# Designing a minibinder for a DUF4625 domain-containing protein

Target, a DUF4625 domain-containing protein from Flavobacteriaceae: MKKTIFLSALVAIGMTFTNCSSDDDGNADTIAPTISIQSPDLNQTYSTDQGNFLGPEIAILTAQGVDNVKMETMTLTVLNSDGTVVFEETRSNNDPDNETILTISDGFETTNAGTYNVIFTATDGSGNTETSNPRTFTYED

Starting binder: SKFKVKIKLKNKNLPLNNEDRYIAKVYVKIQYKDGTIETDTYTVDGKDYTTEEFIEKVVEDYIKEMEDNPEIVKIGLSILFRGQIFEIIIEP

This is the structural model for those sequences.
């Protein structure tokens, strides 16, 4: 189907709208989101090798962003001890039933022992952003 | 079945969006007879399953893979699904 198919019954149905700007909360005065880090626990330790053919322990990295109007995205960023980004994921808000809360949760794993930080960034529907403090965790041999 | 399957569950009570409840992340490690190791990480839609049904389906699929490919001698799985980690070993 490569061709535009026109059914040219364009009927303007007159609807009376009371113009209501009660959705101002959605756009004009949006406060930046807040972030609650759920995982990892502060200074959580993980194994680089669980043994038994499983490889590294999986670190579940989870945070919840809350906005007074609409959450748009959550991003997690993992940095190694040198400050290099070694893992990054983003979730967009596709839940029509819950516009104000967006959770990001993902698994990270590495064979490289050391100290890591995860940082979460929340963006609302108006472009306001909040960045969490780094949450530190470690992988040990 | 002629395969040994060990399943271990690690539980965390984490908040999830509805969409996150449907998607599993699978970390797989495969050992071949010649000593070769392959690893992969992928996501799978688990929307139509209970958690137990999903894990059983994944295990059954990998058992069939081993049946069809006798060069595979061991499979290790870590599955992150609905805030839980399932650790699974399949071997003859």
């Amino acid at each position: 189907m490569k061709k535009t198919i026109f059914l040219s019954a364009l009927v303007a149905i007159g609807m009376t709208f009371t113009n209501c700007s009660s959705d101002d909360d959605g756009n004009a005065d949006t406060i930046a989101p807040t972030i609650s880090i759920q995982s990892p626990d502060l200074n959580q330790t993980y194994s680089t090798d669980q043994g038994n053919f499983l490889g590294p322990e999986i670190a579940i990295l989870t945070a919840q962003g809350v906005d007074n109007v609409k959450m748009e995205t959550m991003t997690l960023t993992v940095l190694n001890s040198d400050g290099t980004v070694v893992f990054e994921e983003t979730r967009s808000n596709n839940d029509p039933d819950n516009e104000t809360i967006l959770t990001i949760s993902d698994g990270f794993e590495t064979t490289n022992a050391g100290t890591y930080n995860v940082i979460f960034t929340a963006t609302d529907g108006s472009g306001n952003t909040e960045t969490s403090n780094p949450r530190t965790f470690t992988y040990e041999d | 079945s002629k395969f040994k399957v060990k399943i271990k569950l690690k539980n965390k009570n984490l908040p999830l969006n509805n969409e996150d409840r449907y998607i599993a992340k699978v970390y797989v490690k495969i050992q071949y007879k010649d000593g070769t190791i392959e690893t992969d990480t992928y996501t799978v839609d688990g929307k139509d399953y209970t958690t137990e049904e999903f894990i059983e389906k994944v295990v059954e699929d990998y058992i069939k893979e081993m049946e069809d490919n006798p060069e595979i001698v061991k499979i290790g799985l870590s599955i992150l699904f609905r805030g839980q980690i399932f650790e699974i070993i399949i071997e003859p």

All structures and binding changes here are a computer model's predictions, not observations.

## Variant 1

Could changing the binder's K to F at position 25, L to N at 80 and E to R at 87 cost it some grip?

Prediction: Yes, the grip loosens greatly, and no reliable pose emerges. Originally, K25 forms a salt bridge with target D106, while L80 and E87 rest against target I60 and L54. Phenylalanine cannot form that bridge and asparagine is polar, but no single change can be blamed.

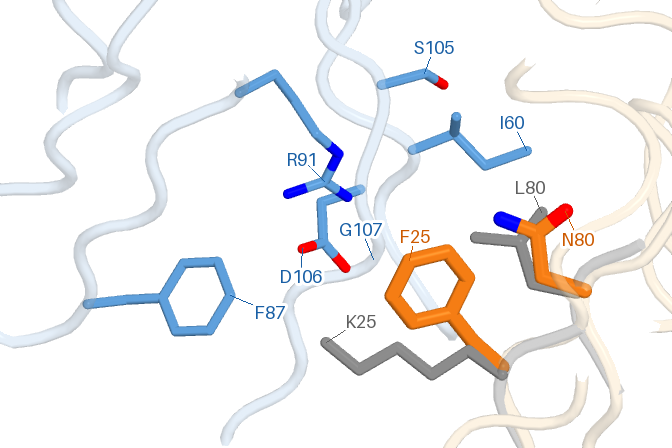
Changes at 80 and 25, overlaid on the earlier pose near target I60 and D106, with old side chains gray, new ones orange and target residues blue. Dashes in these pictures mark polar contacts in a single prediction; a bond that most other predictions lack is treated as absent in the text.

## Variant 2

Is a variant with N to S at position 17, E to I at 19 and L to N at 80 worth pursuing?

Prediction: No, it binds far worse. The pose shifts, loop residue 17 loses its hydrogen bond to target T103, and 19 leaves target N94. N80 still meets target I60, though a polar amide probably suits it poorly. The starting binder remains the running best.

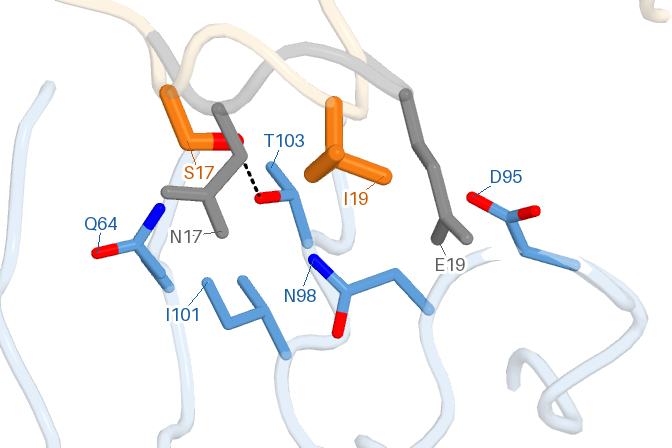
Changes at 17 and 19 near target T103 and D95, with the old binder overlaid on the new pose.

## Variant 3

With N to G at position 11 and Y to W at 27, does the binder hold more tightly or more loosely?

Prediction: More tightly, and this becomes the running best. On the second strand, Y27 contacts target I58 and E109 and hydrogen-bonds to target G107's backbone. W27 instead lies against I58 and G107, where its broader ring may cover more surface. G11 only grazes target I60, but may also contribute.

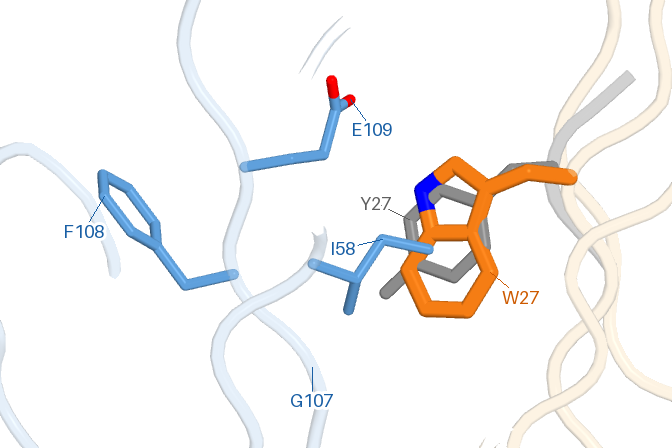
Y to W at position 27, beside target I58 and G107.

## Variant 4

Do L to A at position 16, D to A at 20 and S to K at 78 weaken binding?

Prediction: No, they strengthen it, and all are carried forward. On the fourth strand, S78 hardly reaches the target. In a shifted pose, K78 lies along target L54 and I58, hydrogen-bonds to the backbone of L54 and P56, and pairs with E109. Its length and charge plausibly drive the gain. A20 trades a salt bridge with target R91 for contact with T103, while A16 makes no lasting contact.

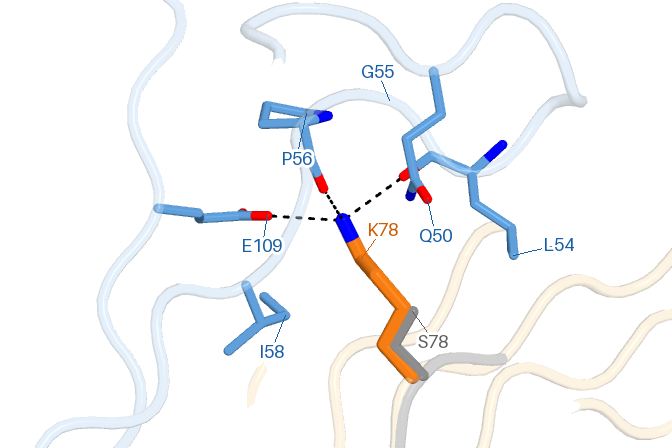
S to K at position 78, among target L54, P56, I58 and E109.

## Variant 5

Would N to I at position 17 and E to D at 19 raise or lower binding?

Prediction: Neither, most likely, so the running best stands. I17 adds packing against target I101 and T103, while the shorter D19 loses hydrogen bonds to the backbone of target N94 and D95. The effects may cancel.

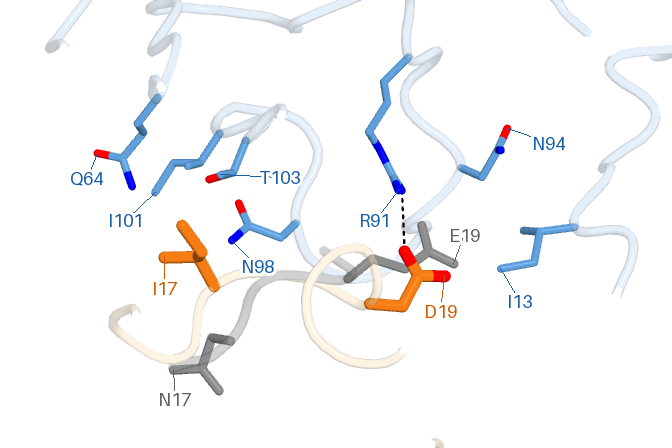
Changes at 17 and 19, near target I101, T103 and N94.

## Variant 6

Could L to Y at positions 14 and 77, with I to V at 89, loosen the grip?

Prediction: Yes, it loosens, and the changes are dropped. Y14 settles against target T62, Y77 only brushes target L54, and the smaller V89 keeps L54 but loses target F53. The pose also moves, leaving the cause unclear.

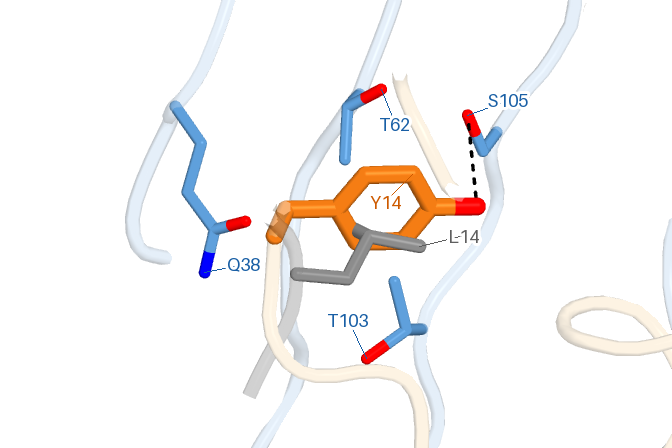
L to Y at position 14, near target Q38 and T62.

## Variant 7

Are A to D at position 20, V to I at 26, T to V at 41 and Y to F at 42 worth pursuing?

Prediction: Not for binding, which is about unchanged. Residue 20 moves from target T103 to R91 as the pose shifts, and the others make no steady target contact. This suggests that removing D20 was not the main source of the earlier gain.

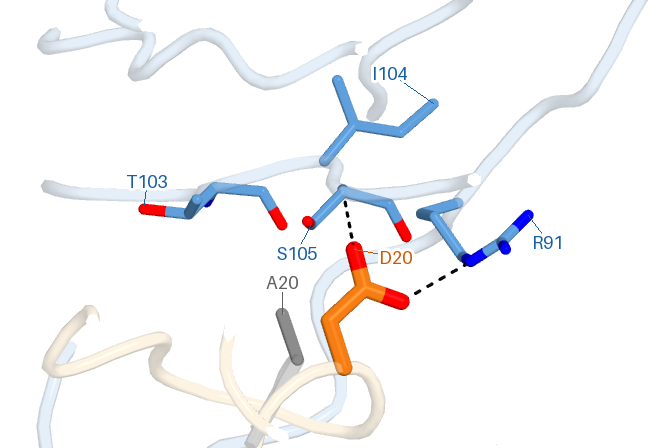
A to D at position 20, near target R91 and T103.

## Variant 8

Do D to E at position 40 and Y to T at 42 make binding tighter or looser?

Prediction: Neither; it binds about as well. Both sit on the third strand, without lasting target contact before or after.

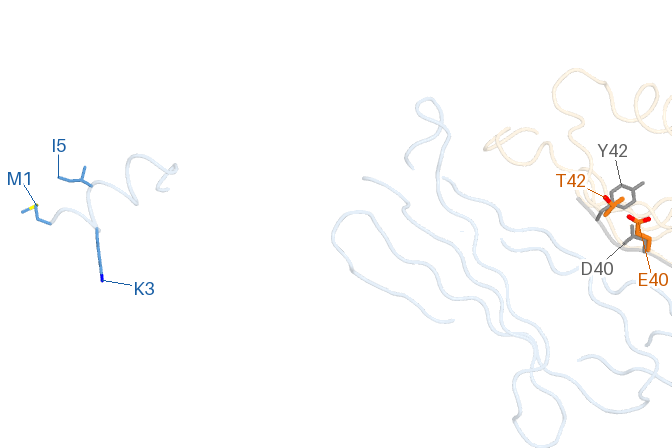
Changes at 40 and 42, shown with target M1, K3 and I5.

## Variant 9

Do K to R at position 57 and I to M at 85 weaken binding?

Prediction: No, binding looks unaffected. Helix residue 57 does not engage the target. On the fifth strand, methionine covers target I58 and I60 as isoleucine does, suggesting that this patch accepts different nonpolar shapes.

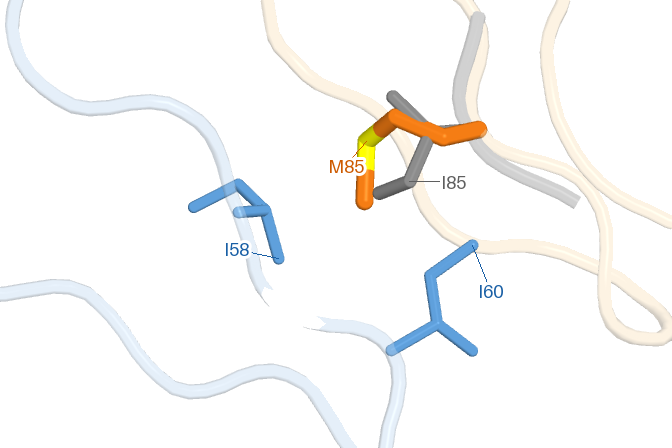
I to M at position 85, beside target I58 and I60.

## Variant 10

Would K to R at position 12, T to D at 41 and K to A at 78 raise or lower binding?

Prediction: Lower it, most likely, so the running best stays. Residues 12 and 41 have little contact to lose. A78, however, gives up lysine's backbone hydrogen bonds and salt bridge with target E109, merely grazing I58 in a shifted pose. That supports a role for K78, without isolating it.

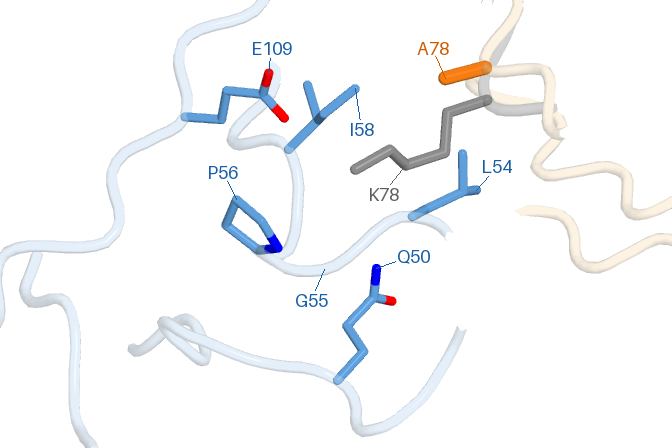
K to A at position 78, near target L54, P56, I58 and E109.

## Variant 11

Could N to F at position 18 and E to R at 19 cost the binder some grip?

Prediction: No, the grip stays much as before. The pose shifts and F18 loses asparagine's hydrogen bond to target T103. R19 replaces backbone hydrogen bonds with a salt bridge to target D95, perhaps compensating.

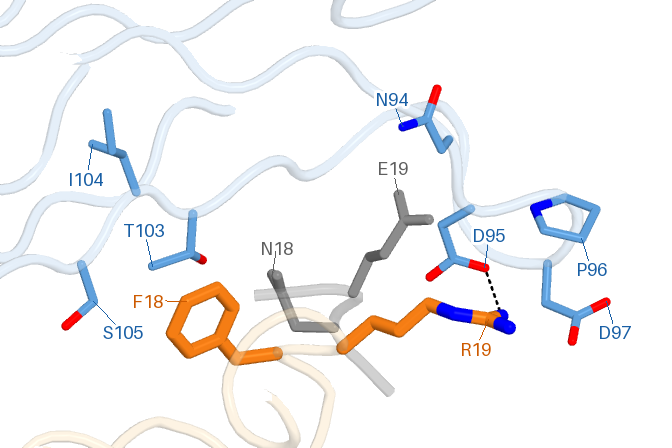
Changes at 18 and 19, near target T103 and D95.

## Variant 12

Are K to R at positions 10 and 29, P to R at 15 and E to P at 19 worth pursuing?

Prediction: Not for binding; it hardly moves. R10 exchanges target Q50 and E57 for a hydrogen bond to I58's backbone, and R29 keeps target F53 while adding L54. Neither R15 nor P19 holds a contact, so E19's hydrogen bonds appear dispensable here.

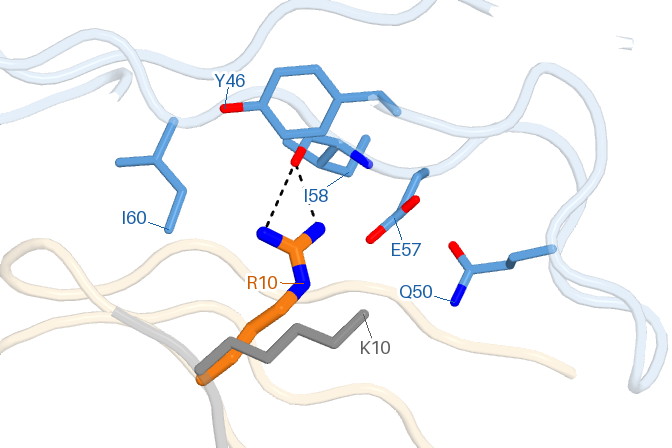
K to R at position 10, near target Q50, E57 and I58.

## Variant 13

With I to V at position 37 and I to L at 75, is binding tighter or looser?

Prediction: Neither, despite a shifted pose. Both original residues only skim target F53; L75 still does, while V37 loses touch. Little contact is at stake.

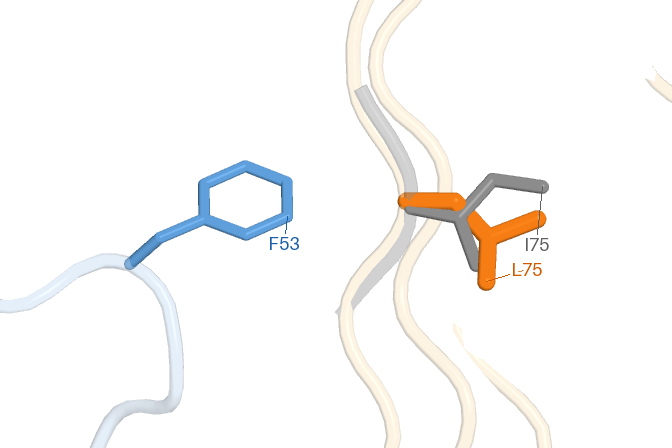
I to L at position 75 near target F53, with the old binder overlaid on the new pose.

## Variant 14

Do W to S at position 27 and L to W at 77 weaken binding?

Prediction: Yes, they do, and neither is kept. Serine loses the ring's contact with target I58 and G107, while W77, like leucine, scarcely reaches target L54. Binder L80 also leaves target I60. Losing the ring is the likelier cause.

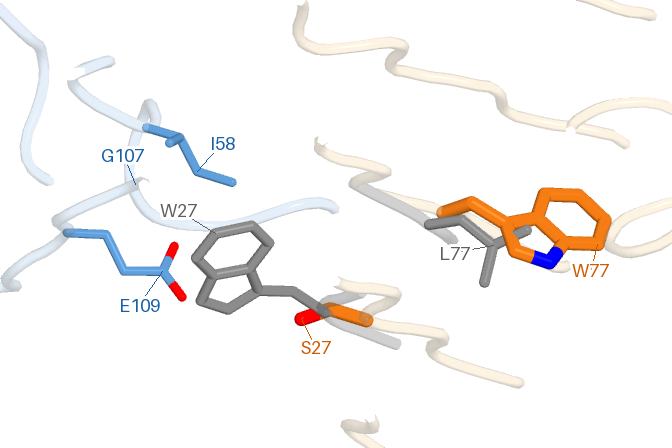
Changes at 27 and 77, shown with target I58, G107 and E109.

## Variant 15

Would A to L at position 16, N to F at 17, I to R at 23 and I to V at 85 raise or lower binding?

Prediction: Raise it, most likely, giving a new running best. L16 now rests on target T103. F17 lies against target Q64 and I101, and its backbone hydrogen bond moves from target N98 to T103. Neighboring binder N18 gains target N93, D95 and L102, while V85 retains I58 and I60. Better loop packing may outweigh R23's like charge near target R91.

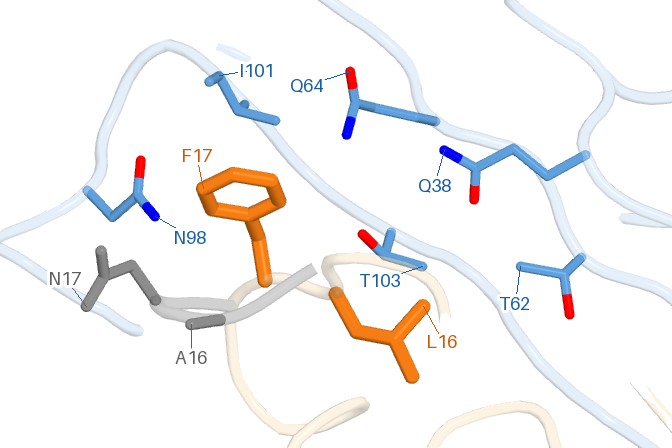
Changes at 16 and 17 near target Q64, I101 and T103, with the old binder overlaid on the new pose.

## Variant 16

Could G to D at position 11, N to Q at 18, A to G at 20 and K to R at 74 loosen the grip?

Prediction: Yes, it loosens. Q18 keeps target D95 but loses N93 and L102, and binder residues 16, 17 and 20 lose contacts with target T103. D11 puts a charge against nonpolar target I60, while R74 retains target F53. The loosened loop and misplaced charge are both plausible causes.

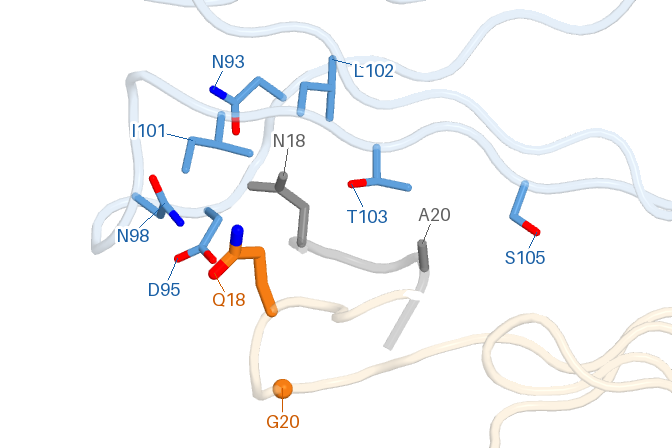
Changes at 18 and 20, near target N93, D95, L102 and T103.

## What the target wants

The overall best is variant 15, predicted to bind far better than the starting binder: SKFKVKIKLKGKNLPLFNEARYRAKVWVKIQYKDGTIETDTYTVDGKDYTTEEFIEKVVEDYIKEMEDNPEIVKIGLKILFRGQVFEIIIEP

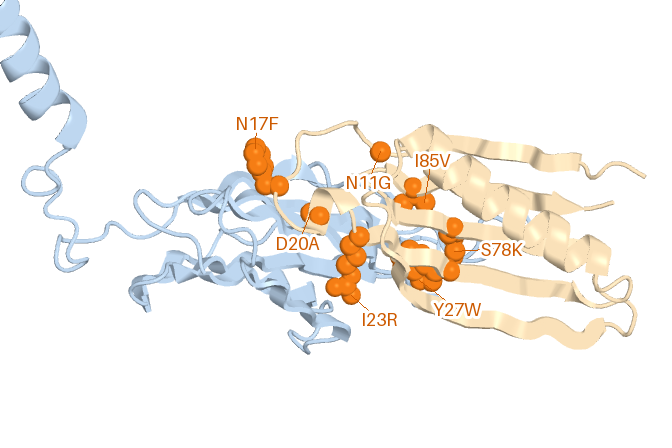
The final complex, with target pale blue, binder pale orange and side chains differing from the start as orange spheres.

The predictions favor a broad aromatic at binder position 27 over target I58 and G107, and a long, positive side chain at 78 reaching target E109 and the nearby backbone. They favor nonpolar residues at 80 and 85 over target I60, and L16, F17 and N18 along the target's I101 to T103 strand. The best design also keeps binder K25 paired with target D106, and K29, K74 and I89 against target F53.

Binder positions 19, 40 and 42 look tolerant. Avoid small side chains at 27 or 78, asparagine at 80, and disturbing the loop at 16 to 20 once it is seated. Because changes always come in groups, each preference remains an inference.